# Minibinder design against 60S ribosomal protein L26

The binder covers a largely basic surface of 60S ribosomal protein L26: a hydrophobic patch formed by an N-terminal helix and a loop tryptophan, the adjoining strands and short helix, and an arginine-rich helix near the C-terminus.

Target sequence: MKLNKFVSSSRRKSRKRHFTAPSHIRRRLMSTPLSKELRQKYNVKSMPIRKDDEVQVVRGHYKGQQVGKVVQCYRKKWVVYIERIQREKANGASVYVGIHPSKCVIVKLKIDKDRKNILERRSKGRLAALGKDKGKYSEESTAMETS

Starting binder sequence: DEEDEEILDAYAAFFLEAMKAGITSAAALRERLPDKIEEIRRELGSDVSEEELQEFGEIFLEMIAAAEENGSPDLVVDILEDILLDRRGRLASQ

All structures and binding outcomes here are computed predictions, and none comes from an assay. Each candidate is built from, and compared with, the best design so far, called the parent.

1. With N70Q and D78N, predicted affinity increases. In binder helix 3, Gln70 gives up asparagine's hydrogen bonds to target Arg59 and Ser102 and lies against His100 as well as Lys103. In helix 4, Asn78 loses aspartate's salt bridge to target Lys45. Binder Glu62 and Ala66 now meet target Trp78, so a better seating of helix 3 may outweigh the lost polar contacts. Both substitutions are carried forward.

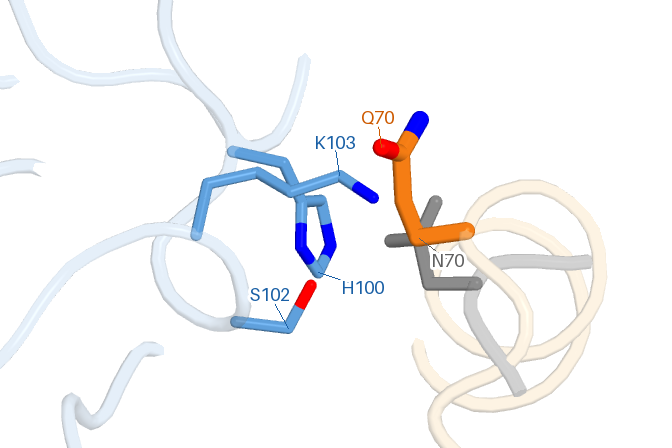
N70Q near target His100, Ser102 and Lys103, with the old side chain gray, the new one orange and target residues blue. Each close-up shows one of several predicted models, with close polar atoms joined by dashes; the text goes by what most predictions agree on, which may be fewer bonds.

2. F56Y with G89A is predicted to diminish binding, and the parent stays. Binder Tyr56 keeps target Ala21 and Ile25 but leaves Phe19. Binder Ala89 touches target Arg121, while its neighbor Arg88 loses target Gly125 and Ala128. A hydroxyl may suit the hydrophobic patch poorly, or the added methyl may disturb the end of helix 4; the effects cannot be separated.

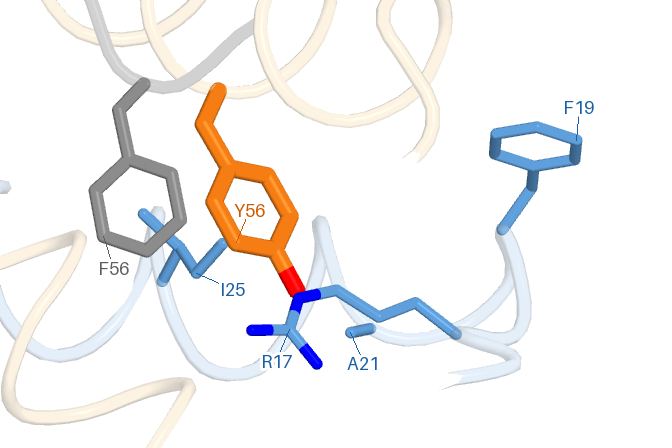
F56Y beside target Arg17, Phe19, Ala21 and Ile25.

3. F56I and I83E leave predicted affinity about the same and are not kept. The smaller Ile56 retains target Ile25 but loses Phe19 and Ala21. Binder Glu83 forms salt bridges with target Arg28 and Arg122, which isoleucine only grazed. The gain may offset the loss, or both may matter little.

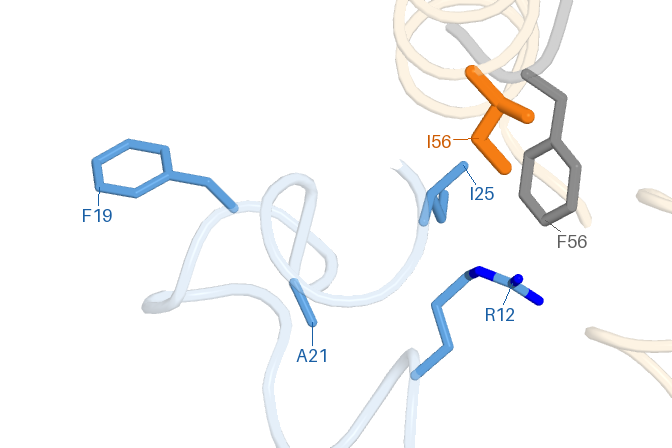
F56I with target Arg12, Phe19, Ala21 and Ile25.

4. L75H with R87K is predicted to boost binding. Like the leucine before it, binder His75 rests against target Pro33 and Ser102. It loses target Pro101 but adds a hydrogen bond to the Ser31 backbone. Binder position 87 has no lasting contact with either side chain, so the likelier explanation is histidine's ability to pack and hydrogen-bond at once, though it is not tested alone. This candidate becomes the parent.

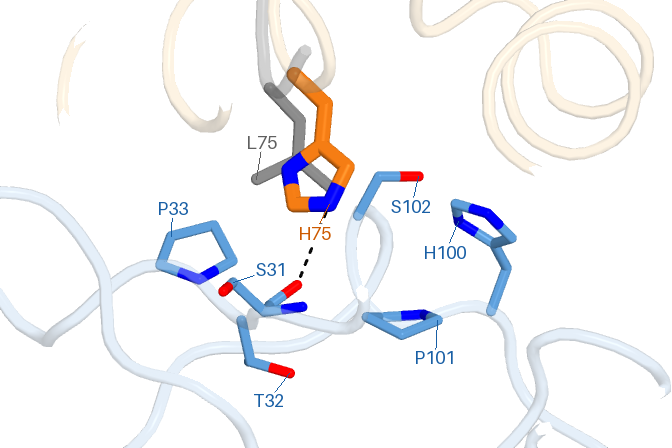
L75H among target Ser31, Thr32, Pro33, His100, Pro101 and Ser102.

5. L8V and R32H are predicted to be tolerated, without benefit. In binder helix 1, Val8 touches target Arg28 in place of Ile25, and binder Glu5 loses its salt bridge to that arginine. Binder position 32 stays off the interface. These helix 1 contacts appear adjustable, and the parent is retained.

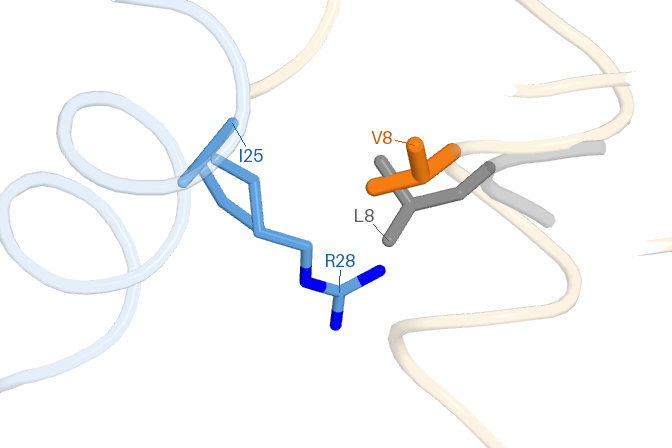
L8V next to target Ile25 and Arg28.

6. With D1S and R88A, predicted affinity is essentially unchanged, so neither is adopted. Binder Ala88 keeps target Gly125 but no longer reaches Ala128 or Ala129, and binder Ser1 loses a marginal contact with target Arg17. Although the binder shifts on the target, these peripheral contacts seem to contribute little.

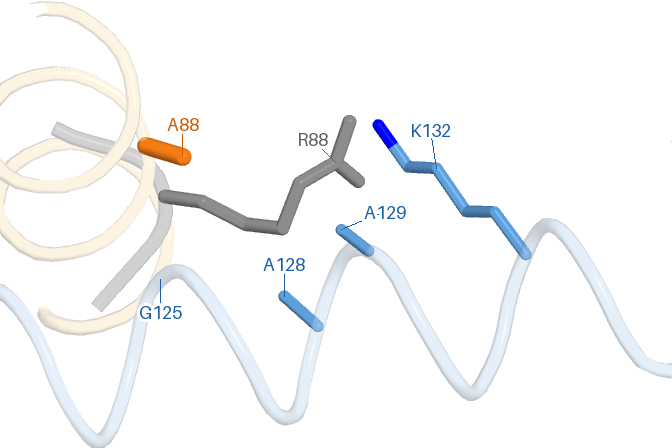
R88A opposite target Gly125, Ala128, Ala129 and Lys132.

7. I79Y with R90Y is predicted to be severely damaging and is discarded. Binder Ile79 fits against target Leu29 and Ser31. Tyrosine leaves Leu29, extends to target Pro33 and Ser102, and hydrogen-bonds to the Ser31 backbone, while binder His75 loses its own bond there. Binder Tyr90 loses contact with target Arg121. The binder moves, plausibly because the ring at 79 is too bulky, although R90Y may contribute.

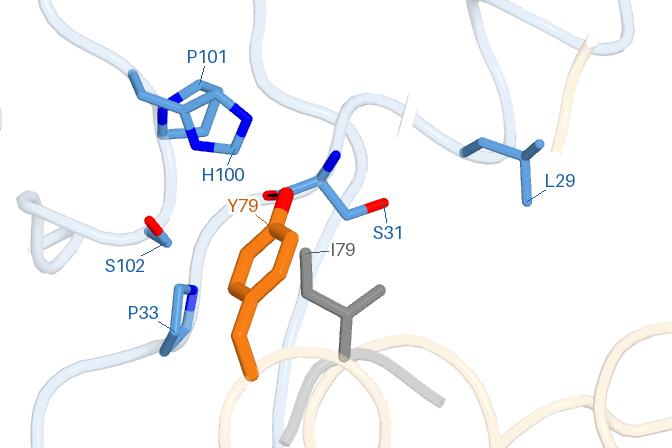
I79Y near target Leu29, Ser31, Pro33, His100, Pro101 and Ser102, with the old binder laid onto the new pose.

8. With V48K and D82L, predicted affinity decreases sharply, and the parent stands. Binder Asp82 hydrogen-bonds to the side chain and backbone of target Ser46, pairs with Arg126, and bonds through its own backbone to Arg122. Leucine replaces this network with simple packing against target Pro33 and Ser46, and the binder is displaced. Because binder position 48 lies in a loop off the interface, losing the carboxylate is the probable cause.

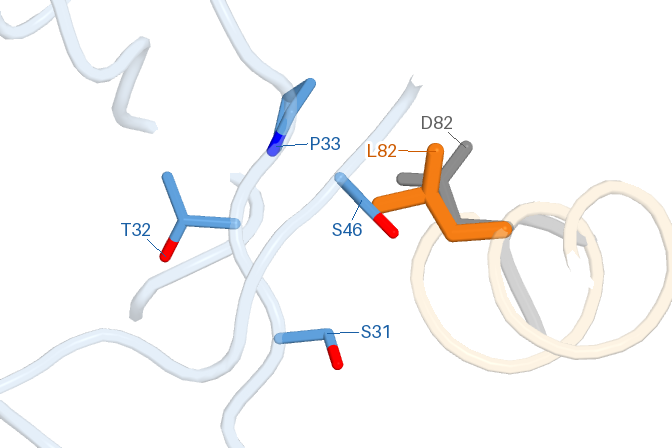
D82L near target Ser31, Thr32, Pro33 and Ser46, with the old binder superimposed on the new pose.

9. E55F and D86P are predicted to diminish binding and are dropped. Binder position 55 touches target Pro22 either way. Binder Pro86 still meets target Arg121 and Arg122 but cannot form aspartate's salt bridges, and binder Asp82 loses its bridge to target Arg126. Lost charge pairing is a likely cost, and proline may also distort helix 4.

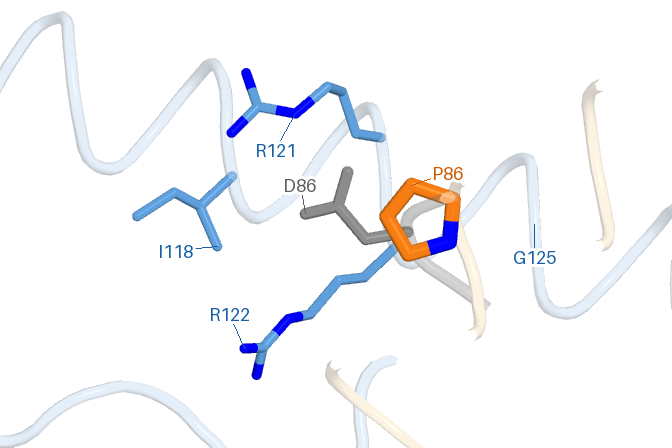
D86P facing target Ile118, Arg121, Arg122 and Gly125.

10. S49P with R88A makes no appreciable difference to predicted affinity, and the parent remains. Binder loop position 49 has no stable target contact before or after. Binder Ala88 again gives up target Ala128 and Ala129, reinforcing the inference that the long arginine side chain is dispensable.

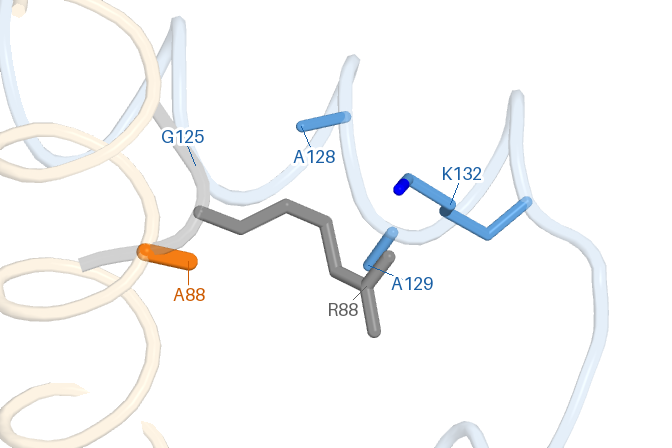
R88A alongside target Gly125, Ala128, Ala129 and Lys132.

11. For E6T and H75V, predicted affinity decreases, so neither is kept. Binder Val75 preserves contact with target Pro33 and Ser102, but its side chain cannot hydrogen-bond to the Ser31 backbone. Binder position 6 is off the interface. Candidates with leucine or valine at 75 both trail histidine, suggesting that the hydrogen bond matters.

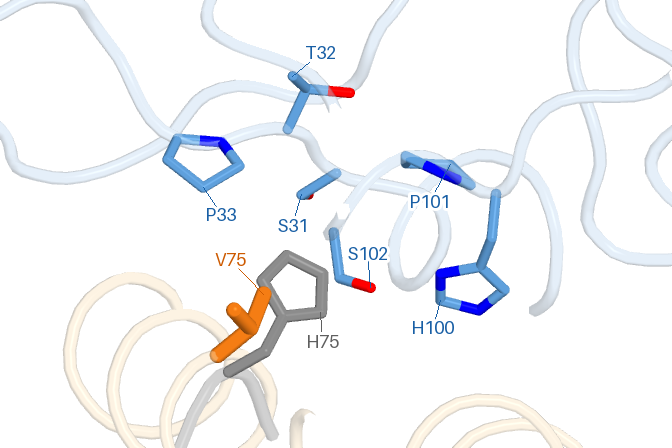
H75V among target Ser31, Thr32, Pro33, His100, Pro101 and Ser102.

12. E62R with N78M is predicted to be neutral and is not carried forward. Binder Arg62 replaces a salt bridge to target Arg26 with a close like charge and loses Trp78. Binder Met78 lies across target Pro33, Lys45 and Ser46, where asparagine made little contact, while binder Glu81 loses its bridge to Lys45. Added packing may compensate for poorer electrostatics.

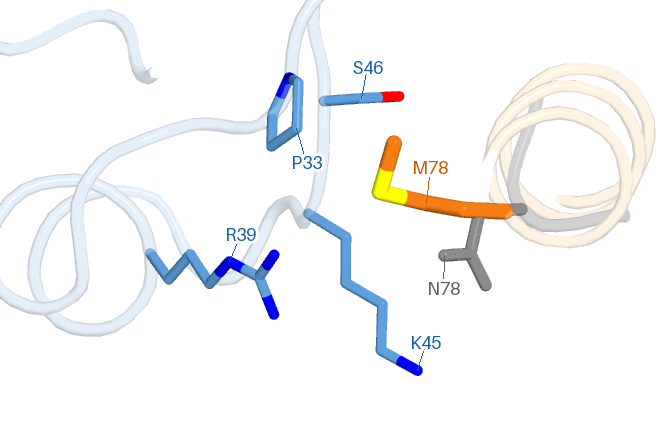
N78M beside target Pro33, Arg39, Lys45 and Ser46.

13. S72T and N78D leave predicted affinity about level, and the parent is unchanged. In the binder loop, Thr72 keeps serine's hydrogen bond to target Ser102 and adds some packing. Binder Asp78 restores the original salt bridge to target Lys45. This reversal hints that N70Q mattered more than D78N in candidate 1, although neither is isolated.

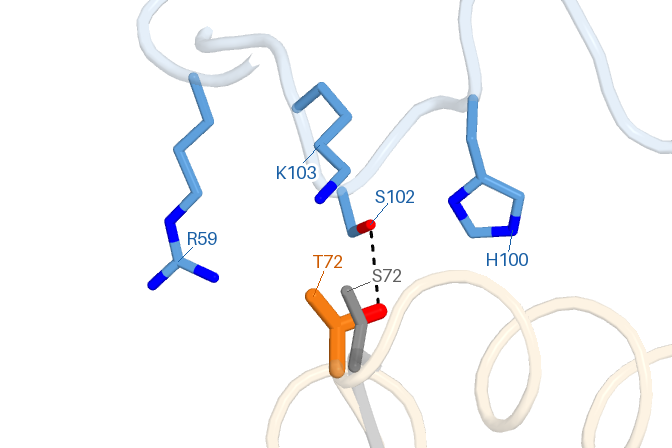
S72T with target Arg59, His100, Ser102 and Lys103.

14. I7R with F60M is predicted to be damaging and is set aside. Binder position 7 makes no persistent target contact in either form, whereas Met60 loses phenylalanine's contact with target Leu29. The binder repositions, separating its Ile59 from target Pro22 and its Glu62 from target Arg26 and Trp78. The aromatic ring may help seat helix 3, though an indirect effect of Arg7 is possible.

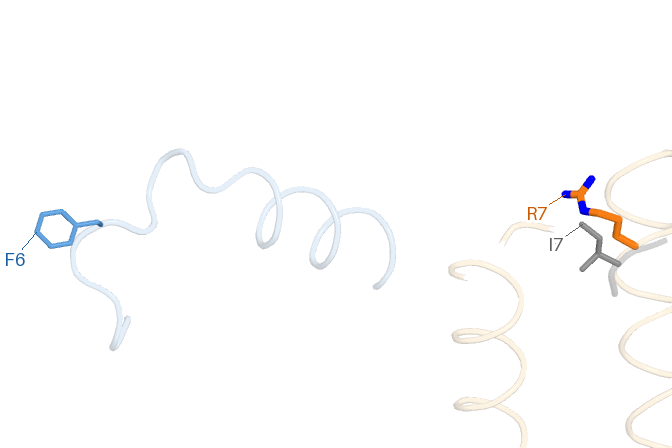
I7R shown with target Phe6.

15. Q70D and G89D are predicted to diminish binding greatly and are rejected. Binder Asp70 gains a salt bridge to target Lys103 and a hydrogen bond to Ser102, but loses His100 and a backbone hydrogen bond to Lys103. Binder Asp89 contacts target Arg121. The binder shifts, its Ala66 leaving target Trp78 and its Ser72 losing the bond to target Ser102. Either substitution could be responsible; complementary charge apparently does not make up for the altered fit.

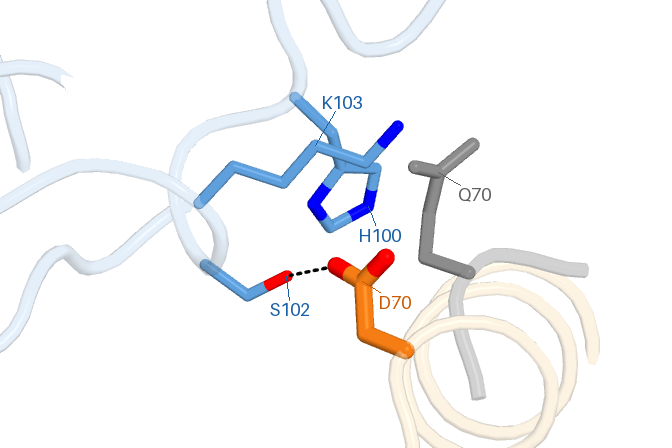
Q70D near target His100, Ser102 and Lys103.

The best design is candidate 4, which carries N70Q, L75H, D78N and R87K. Its predicted affinity is far higher than that of the starting binder, and its interface is modelled with confidence.

Final binder sequence: DEEDEEILDAYAAFFLEAMKAGITSAAALRERLPDKIEEIRRELGSDVSEEELQEFGEIFLEMIAAAEEQGSPDHVVNILEDILLDKRGRLASQ

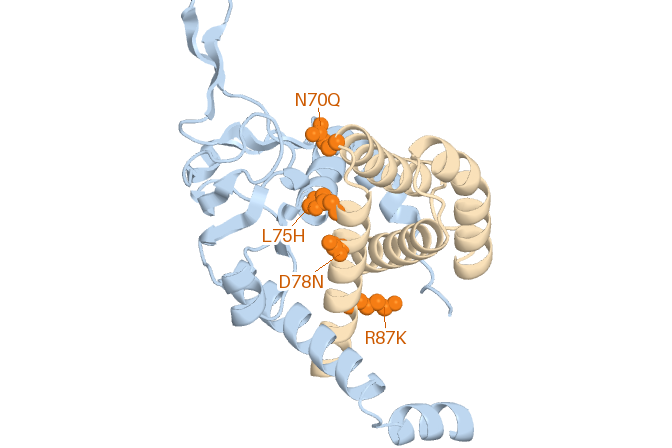
The final complex, with the target pale blue, the binder pale orange and side chains that differ from the start as orange spheres.

The predictions favor an interface carried by binder helices 3 and 4, though paired substitutions make each positional preference an inference. On helix 3, hydrophobic Phe56, Ile59, Phe60, Met63 and Ala66 cover target Pro22, Ile25, Leu29 and Trp78, while the binder's neutral Gln70 meets target His100 and Lys103. On helix 4, the favored side chains are histidine at 75 to bond with the target Ser31 backbone, a compact isoleucine at 79, and aspartates at 82 and 86 to engage target Ser46, Arg121, Arg122 and Arg126. Binder positions 8, 78 and 88 appear permissive.

The predictions disfavor removing either aspartate, placing proline at 86, or using tyrosine at 79, methionine at 60 or an aliphatic residue at 75. Tyrosine at 56, aspartate at 70 and replacement of binder Gly89 also warrant caution. Even on this basic surface, an extra salt bridge does not reliably raise predicted affinity.